# Editing a nanobody against a Brucella UbiC-associated protein

The target is the UbiC transcription regulator-associated domain-containing protein from Brucella intermedia.

Target sequence: MRRRLGLPEGEILVHMRAVHYGNGQPFQLEDRWVNLRASPELEKADFWQLNANEWLVRNAPYLRADLTFSAENANRRDARLLQTEPGQALLIMHRTTWNALGPITTARVAFQPGHLVSTEKAANRG

Starting nanobody, numbered sequentially along its chain: QVQLQESGGGLVQPGGSLRLSCAASGTISSRDVMGWYRQAPGKERELVASISYGGYEMYAESVEGRFTISRDNVKNTLYLQMNSLKPEDTAMYYCRDTDSDSWGQGTQVTVSS

The predicted pose of the binder on its target:
């Protein structure tokens, strides 16, 4: 991960993991890597009321974000955590954010099989 | 006040496994973040892994994929499963409750051939 992000050896990189449930079923698996220099208060953050993305948006402003969707076959870890079978097709979202100092965070979100992501346009007034 | 008691350390060969436990007692905040830290001789104490009350797990890069943090809220016990241990993992391991800034006394892990 450090090489993928181009981070110097002196920067502290942490890995976060969460499984999110809907109606008692796992619907997404989040793997997130965070540069603690860019988000130093993360070690103490309480995610009971906010997920990690919401916390980071509020507490580590970014200048650039990339968002990529892809398909991957579930490996054994993804399958176990999402309560499905290895080899199932999964929708995968990758998101990376940067500030002026460099990368803040990158995340891989694996969705349960059959999950849909749709865009809906809201009316923009004013 | 939170009191923390670590156990499960020991001497193990490279590639081996250990499971650390931390029993917590006293008044525990519903907003607590509990974690494992380690300190090797001549080095500063560093984060190994933490788990929030909401279930977010956080891991240092050096232990990613090898260590797993978990907690049992009925027993108020924090665990660290340590697999594929390396000599570089040799350190005193401390349990911490971040909300109260409470620390245990530590348990020694030594990885040596």
């Amino acid at each position: 991960m450090r090489r993928r992000l181009g981070l110097p050896e002196g920067e502290i990189l942490v890995h976060m993991r969460a499984v999110h449930y809907g109606n008692g079923q796992p619907f997404q698996l989040e793997d997130r890597w965070v540069n603690l220099r860019a988000s130093p208060e993360l070690e103490k953050a309480d995610f009971w009321q906010l997920n990690a993305n919401e916390w980071l948006v509020r507490n580590a402003p970014y200048l650039r974000a990339d968002l990529t969707f892809s398909a991957e076959n579930a490996n054994r870890r993804d399958a176990r955590l999402l309560q499905t079978e290895p080899g199932q097709a999964l929708l995968i979202m990758h998101r990376t954010t940067w500030n002026a100092l460099g990368p803040i965070t990158t995340a891989r979100v694996a969705f349960q099989p059959g999950h849909l992501v749709s865009t809906e346009k809201a009316a923009n007034r004013g | 006040q939170v009191q923390l008691q670590e156990s499960g350390g020991g001497l193990v060969q490279p590639g081996g496994s250990l499971r650390l436990s931390c029993a917590a007692s006293g008044t525990i905040s519903s907003r607590d973040v509990m974690g494992w830290y380690r300190q090797a001789p001549g080095k500063e104490r560093e984060l190994v892994a933490s788990i929030s009350y909401g279930g977010y797990e956080m891991y240092a890069e050096s232990v990613e994929g090898r260590f797993t943090i978990s907690r049992d809220n009925v027993k108020n016990t924090l665990y660290l499963q340590m697999n594929s241990l390396k000599p570089e993992d040799t350190a005193m391991y401390y349990c911490r409750d971040t909300d109260s800034d409470s620390w245990g006394q530590g348990t020694q892990v030594t990885v040596s051939s």

Every structure and every change in binding described here is a prediction, and none has been measured.

## Y56→W

Would a candidate with Y56→W, in the binder's CDR2, bind better or worse than the starting design? Worse, by prediction, so the start remains the incumbent.

Y56 nestles among target M16, A18, H20, E30, F47, N51 and A52, hydrogen bonding to E30 and the backbone of A52. With tryptophan, the nanobody cannot be placed reliably. The pocket probably suits tyrosine's particular combination of ring and hydroxyl.

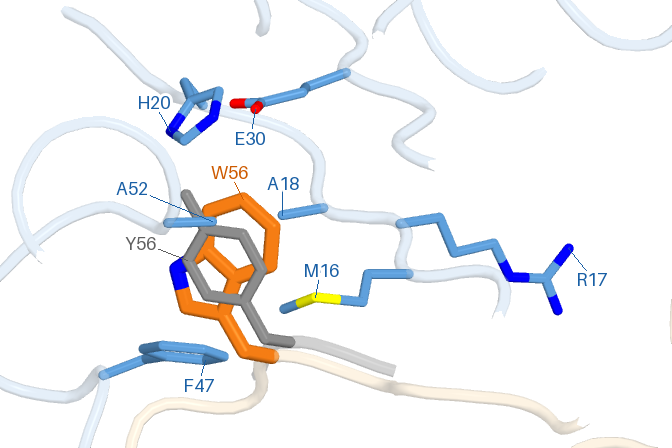
Y56→W near target M16, H20, E30 and F47, with the old side chain gray, the new one orange and target residues blue. The close-ups each come from a single predicted structure, whose polar contacts are dashed; the text goes by what most predictions agree on, which may be fewer bonds.

## Y53→F and Y56→M

What effect do the CDR2 edits Y53→F and Y56→M have? An unfavourable one: predicted binding suffers.

Binder Y53 has no steady contact to lose, whereas methionine strips position 56 of its ring and hydroxyl. No convincing binding arrangement emerges. Y56→M is the likelier cause, though this candidate does not isolate it.

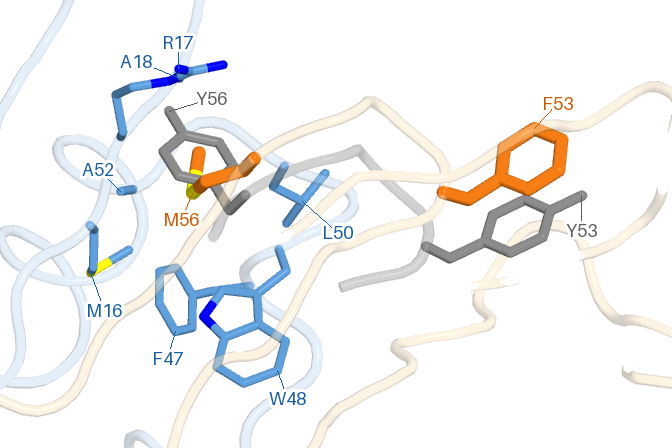
Y53→F and Y56→M with target M16, F47, W48 and L50.

## Y56→F and M58→N

Do Y56→F and M58→N tend to improve or spoil binding? They are predicted to spoil it.

Phenylalanine keeps the ring at binder position 56 but lacks the hydroxyl. Asparagine puts a polar amide where M58 rests against the target's hydrophobic V14, M16 and L42. Either change could explain why the candidate has no dependable placement.

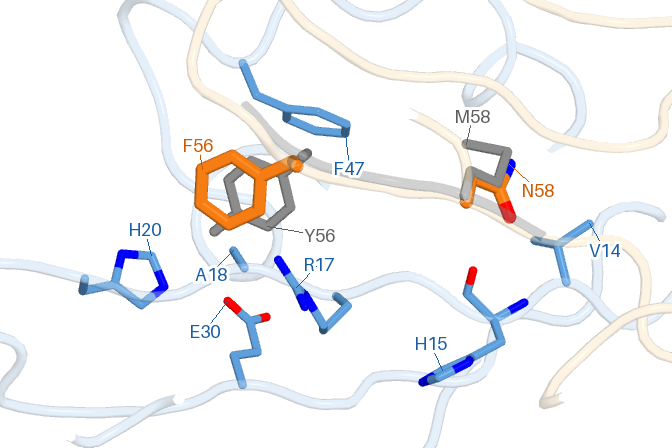
Y56→F and M58→N, laid onto the earlier design's pose, near target V14, H20, E30 and F47.

## G54→D and M58→F

Is it true that G54→D with M58→F changes binding very little? No; modelled binding deteriorates.

Binder G54 only grazes target W48, and aspartate adds charge while restricting the loop's backbone. Phenylalanine keeps binder position 58 hydrophobic but is bulkier and stiffer than methionine. The candidate's placement is uncertain, so contacts cannot tell these effects apart.

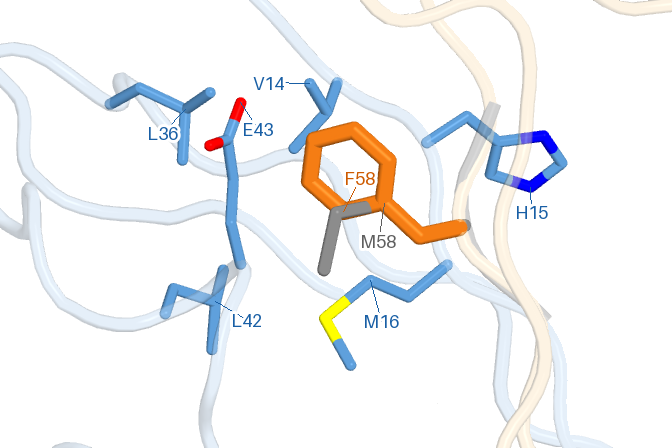
M58→F, laid onto the earlier design's pose, beside target V14, M16, L36 and L42.

## G54→Y and Y56→L

Would a candidate with G54→Y and Y56→L bind better or worse than the incumbent? It is expected to bind worse.

A large ring replaces the glycine near target W48, while leucine can reproduce neither the flat face nor the side-chain hydrogen bonding of binder Y56. Again no trustworthy complex forms, plausibly because the pocket loses its tyrosine.

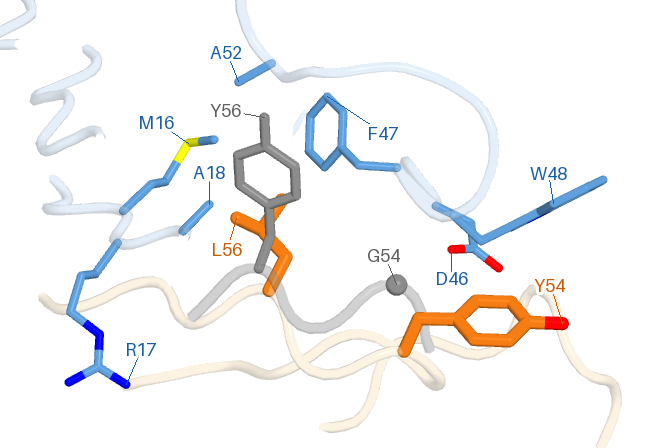
G54→Y and Y56→L with target M16, A18, F47 and W48.

## S30→R and G54→R

How do S30→R in CDR1 and G54→R in CDR2 affect binding? Very favourably: predicted binding improves greatly, and this candidate becomes the incumbent.

Before the edits, binder S30 has no lasting contact and G54 only brushes target W48. Both arginines now lie against W48, and R54 hydrogen bonds to its backbone. Arginine's long chain and flat, charged tip suit an aromatic surface, which may explain the pair's gain. Binder V33 also picks up target D46, while binder Y56 loses its packing against target E30.

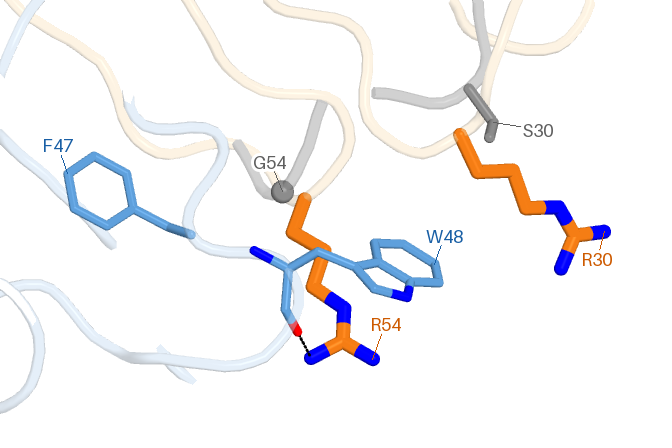
S30→R and G54→R beside target F47 and W48.

## R30→I and V33→S

Are the CDR1 edits R30→I and V33→S likely to improve or spoil binding? The prediction is that they spoil it.

Isoleucine still touches target W48, but the small, polar serine gives up valine's contact with target D46. Binder R31 also stops packing against D46, and binder E64 loses hydrogen bonds to target H15 and W33. Renewed packing of binder Y56 against target E30 apparently fails to compensate.

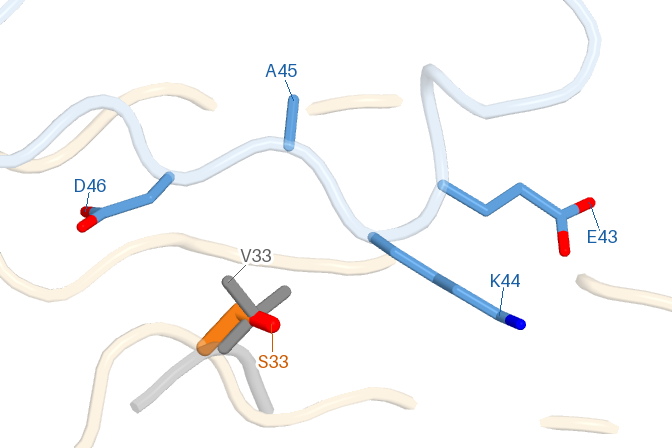
V33→S near target E43, K44, A45 and D46.

## Y56→R

True or false: does Y56→R leave binding much as it is? False; computed binding deteriorates sharply.

Tyrosine fills the pocket around target M16, H20 and F47. Arginine merely skims target Y21 and L50, with the nanobody sitting differently. A flexible, charged side chain seems a poor substitute in this partly hydrophobic site, even with target E30 nearby.

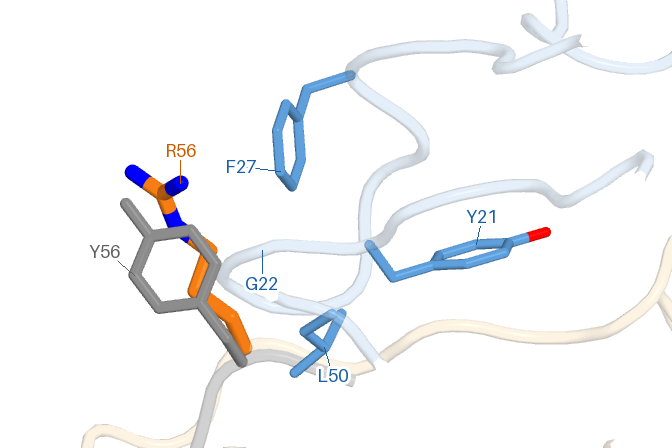
Y56→R, with the old binder laid onto the new pose, near target Y21, F27 and L50.

## S52→D and G55→M

Would a candidate with the CDR2 pair S52→D and G55→M bind better or worse than the incumbent? Far worse, as modelled.

Binder S52 lies at the edge of target D46, and binder G55 just reaches target R17 and A18. The candidate docks differently, with aspartate against target L50 and methionine lacking a steady partner. Repulsion from D46 or crowding at the former glycine could be responsible.

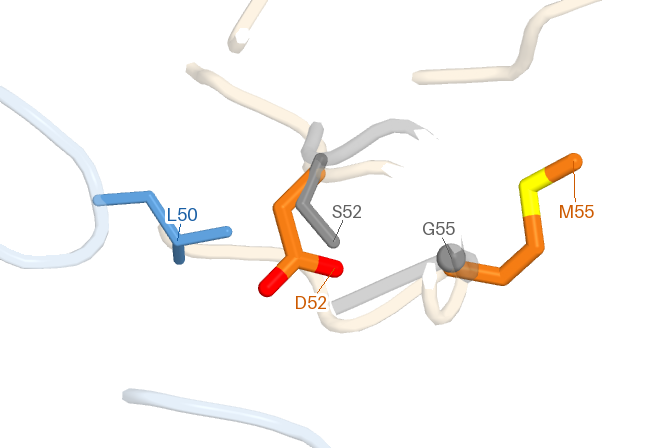
S52→D and G55→M, with the old binder laid onto the new pose, and target L50.

## R31→V and T98→I

What do R31→V in CDR1 and T98→I in CDR3 do to binding? Their predicted effect is strongly unfavourable.

Binder R31 leans on target D46 and W48, and the shorter, uncharged valine holds neither. Binder position 98 exchanges target K44 for a glancing touch on W48. The nanobody shifts, losing R30's packing and R54's hydrogen bond at W48, along with Y56's contact with target F47. The contacts alone cannot say which edit starts the shift.

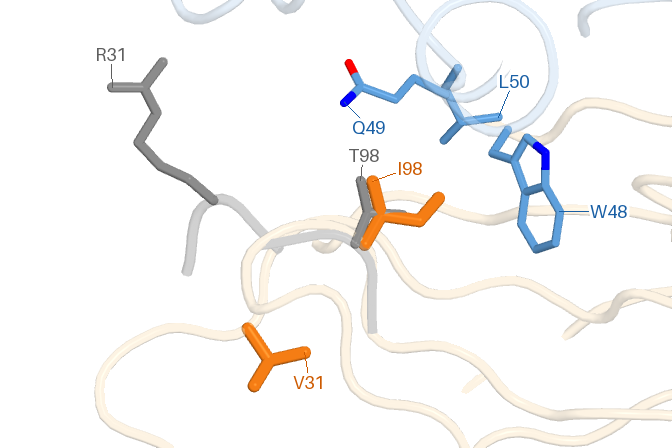
R31→V and T98→I, with the old binder laid onto the new pose, near target W48, Q49 and L50.

## R31→N and G55→Y

Do R31→N and G55→Y tend to help or harm binding? They are expected to harm it severely.

Asparagine lacks the reach and charge that arginine brings to target D46 and W48. Tyrosine adds bulk where glycine sits close to target R17 and A18. No reliable placement results, so both explanations remain tentative.

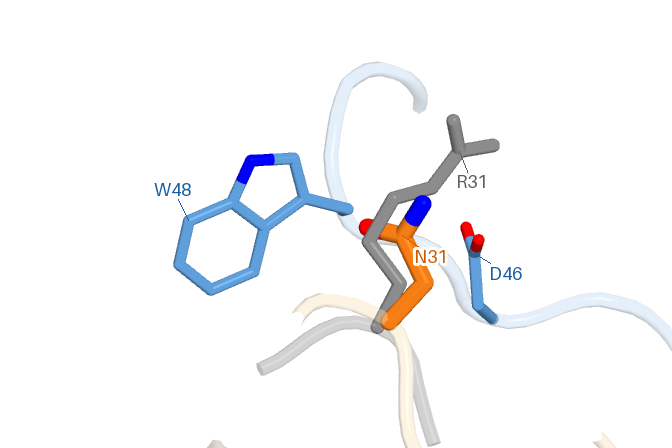
R31→N, laid onto the earlier design's pose, beside target D46 and W48.

## S52→A and T98→I

Is it true that S52→A with T98→I makes little difference? No; predicted binding improves, and both edits join the incumbent.

At binder position 52, alanine settles against target D46 and F47, where serine only brushes D46. Isoleucine retains threonine's contact with target K44, perhaps suiting lysine's hydrocarbon stem. Binder Y37 gains a hydrogen bond to target E43, and binder Y53 pairs backbones with target D46 and touches F47. The binder gives up some contacts at R54, E57 and E64.

Neither edit earns sole credit, but the tolerance of I98 here suggests that R31→V drives the earlier loss.

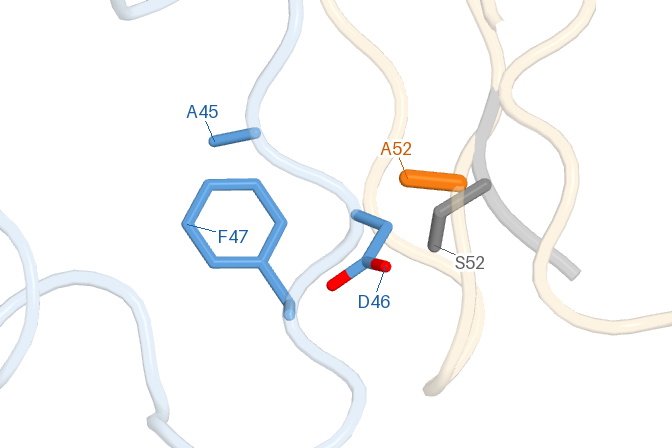
S52→A beside target A45, D46 and F47.

## R96→Q and I98→S

Would a candidate with the CDR3 edits R96→Q and I98→S bind better or worse than the incumbent? Much worse, by prediction.

Neutral glutamine loses R96's salt bridge with target E43, and serine loses I98's contact with target K44. Binder Y37's hydrogen bond to E43 also goes, as does some packing by binder A52 and R54. Although binder E64 gains a hydrogen bond to target W33, releasing the target helix that carries E43 and K44 appears costly.

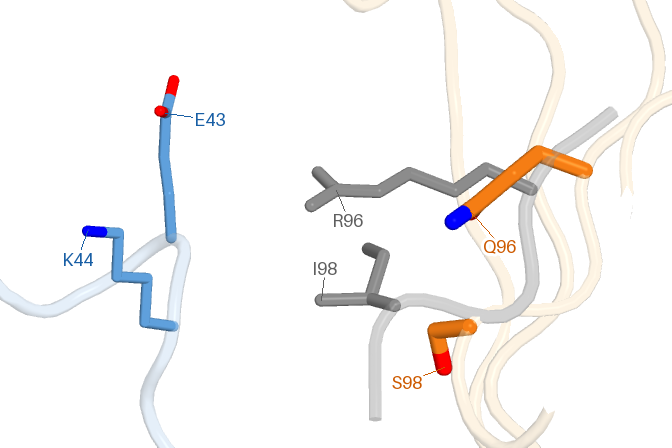
R96→Q and I98→S with target E43 and K44.

## Y53→L

How does Y53→L affect binding? Very unfavourably: computed binding suffers heavily.

In the incumbent, Y53 rests on target F47 and W48 and shares a backbone hydrogen bond with target D46. Leucine keeps none of this, the nanobody shifts, and binder Y56 loses target N51. Leucine's branched shape may fit poorly here, though the contacts do not establish why.

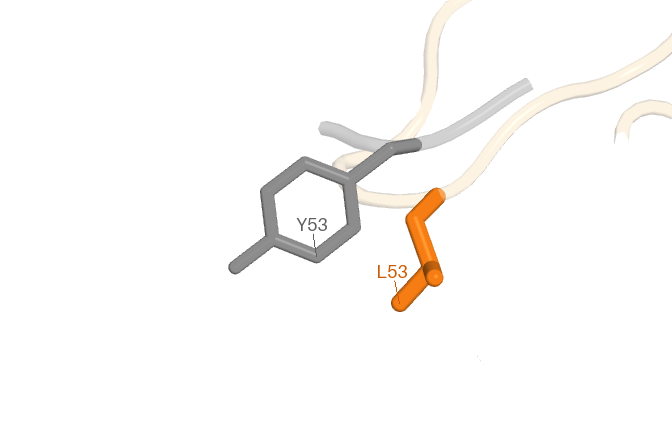
Y53→L, with the old binder laid onto the new pose and no target residue close enough to draw.

## Y56→L and E57→L

Do Y56→L and E57→L tend to improve or spoil binding? They are predicted to spoil it badly.

Binder E57 holds target R17 through a salt bridge and a backbone hydrogen bond, next to Y56's pocket. The candidate adopts another orientation, with L56 against target F27 and L57 pairing backbones with target Y21. The tyrosine and the charge pair may together keep this binder strand aligned.

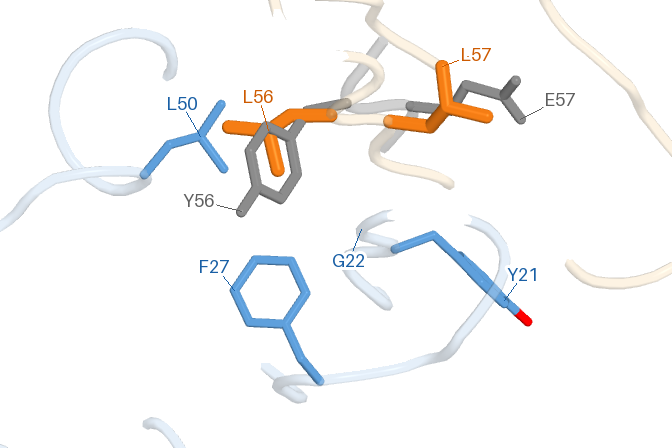
Y56→L and E57→L, with the old binder laid onto the new pose, near target Y21, F27 and L50.

## Y56→G and Y59→I

True or false: is binding nearly unchanged by Y56→G with Y59→I? False; modelled binding deteriorates greatly.

Glycine has no side chain for the pocket and only grazes target Y21. In the rearranged complex, binder position 59 pairs backbones with target V19 instead of H15, and its isoleucine touches Y21. This again suggests that Y56 helps set the strand's alignment, since backbone bonds can find other partners.

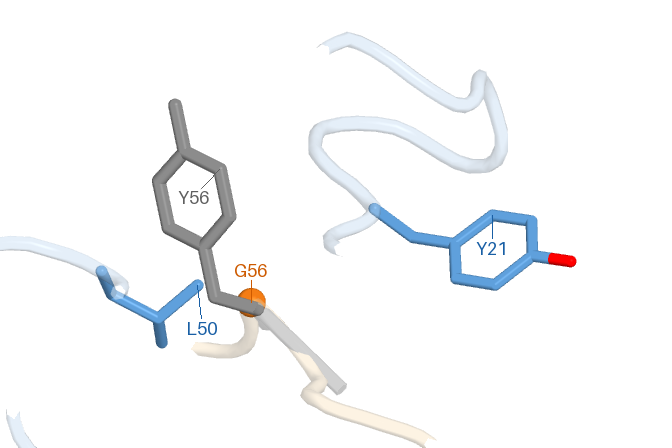
Y56→G, with the old binder laid onto the new pose, near target Y21 and L50.

## Y53→S

Would the Y53→S candidate bind better or worse than the incumbent? Better, by prediction, and the edit is kept.

Serine gives up tyrosine's contact with target F47 but preserves the W48 contact and the backbone pairing with D46. It adds a side-chain hydrogen bond to D46's backbone, and binder R54 gains one to the backbone of target Q49. A hydroxyl close to the main chain seems more useful here than a large ring.

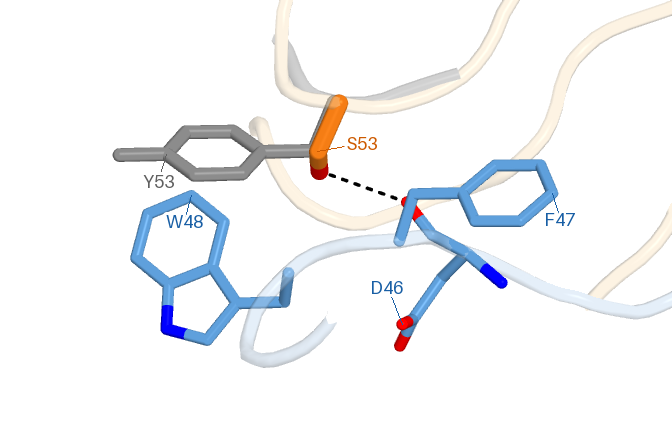
Y53→S beside target D46, F47 and W48.

## The final design

The best design carries S30→R, S52→A, Y53→S, G54→R and T98→I. It is predicted to bind far better than the start, with a confidently modelled interface.

Final sequence: QVQLQESGGGLVQPGGSLRLSCAASGTISRRDVMGWYRQAPGKERELVASIASRGYEMYAESVEGRFTISRDNVKNTLYLQMNSLKPEDTAMYYCRDIDSDSWGQGTQVTVSS

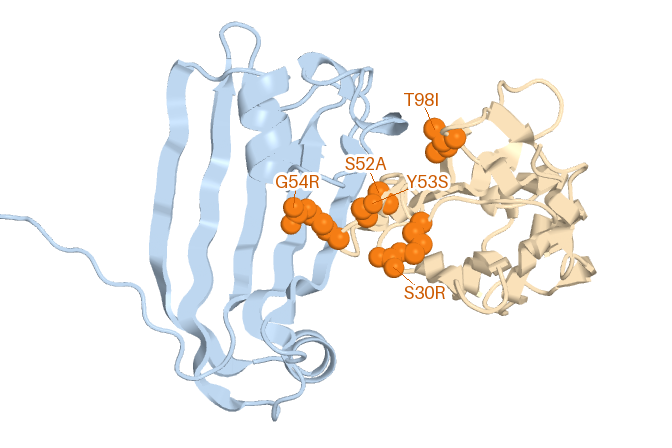
The final complex, with the target pale blue, the binder pale orange and side chains that differ from the start as orange spheres.

## What this target wants

The predictions favor tyrosine at binder position 56, filling the pocket around target M16, H20 and F47 and hydrogen bonding to E30. Every candidate replacing it fares worse. Alongside it, they favor keeping acidic E57 opposite target R17 and flexible, hydrophobic M58 against target V14, M16 and L42. The binder backbone at 57, 59 and 61 pairs with the target's strand.

Along target D46 to L50, the favored binder has arginines at 30, 31 and 54, valine at 33, a small alanine at 52 and a hydrogen-bonding serine at 53. At target E43 and K44, it offers Y37, positively charged R96 and nonpolar I98.

The predictions argue against leucine at binder position 53. Less certainly, because these edits come in pairs, they also disfavor aspartate at 52 or 54, bulk in place of G55, and removal of R31 or R96.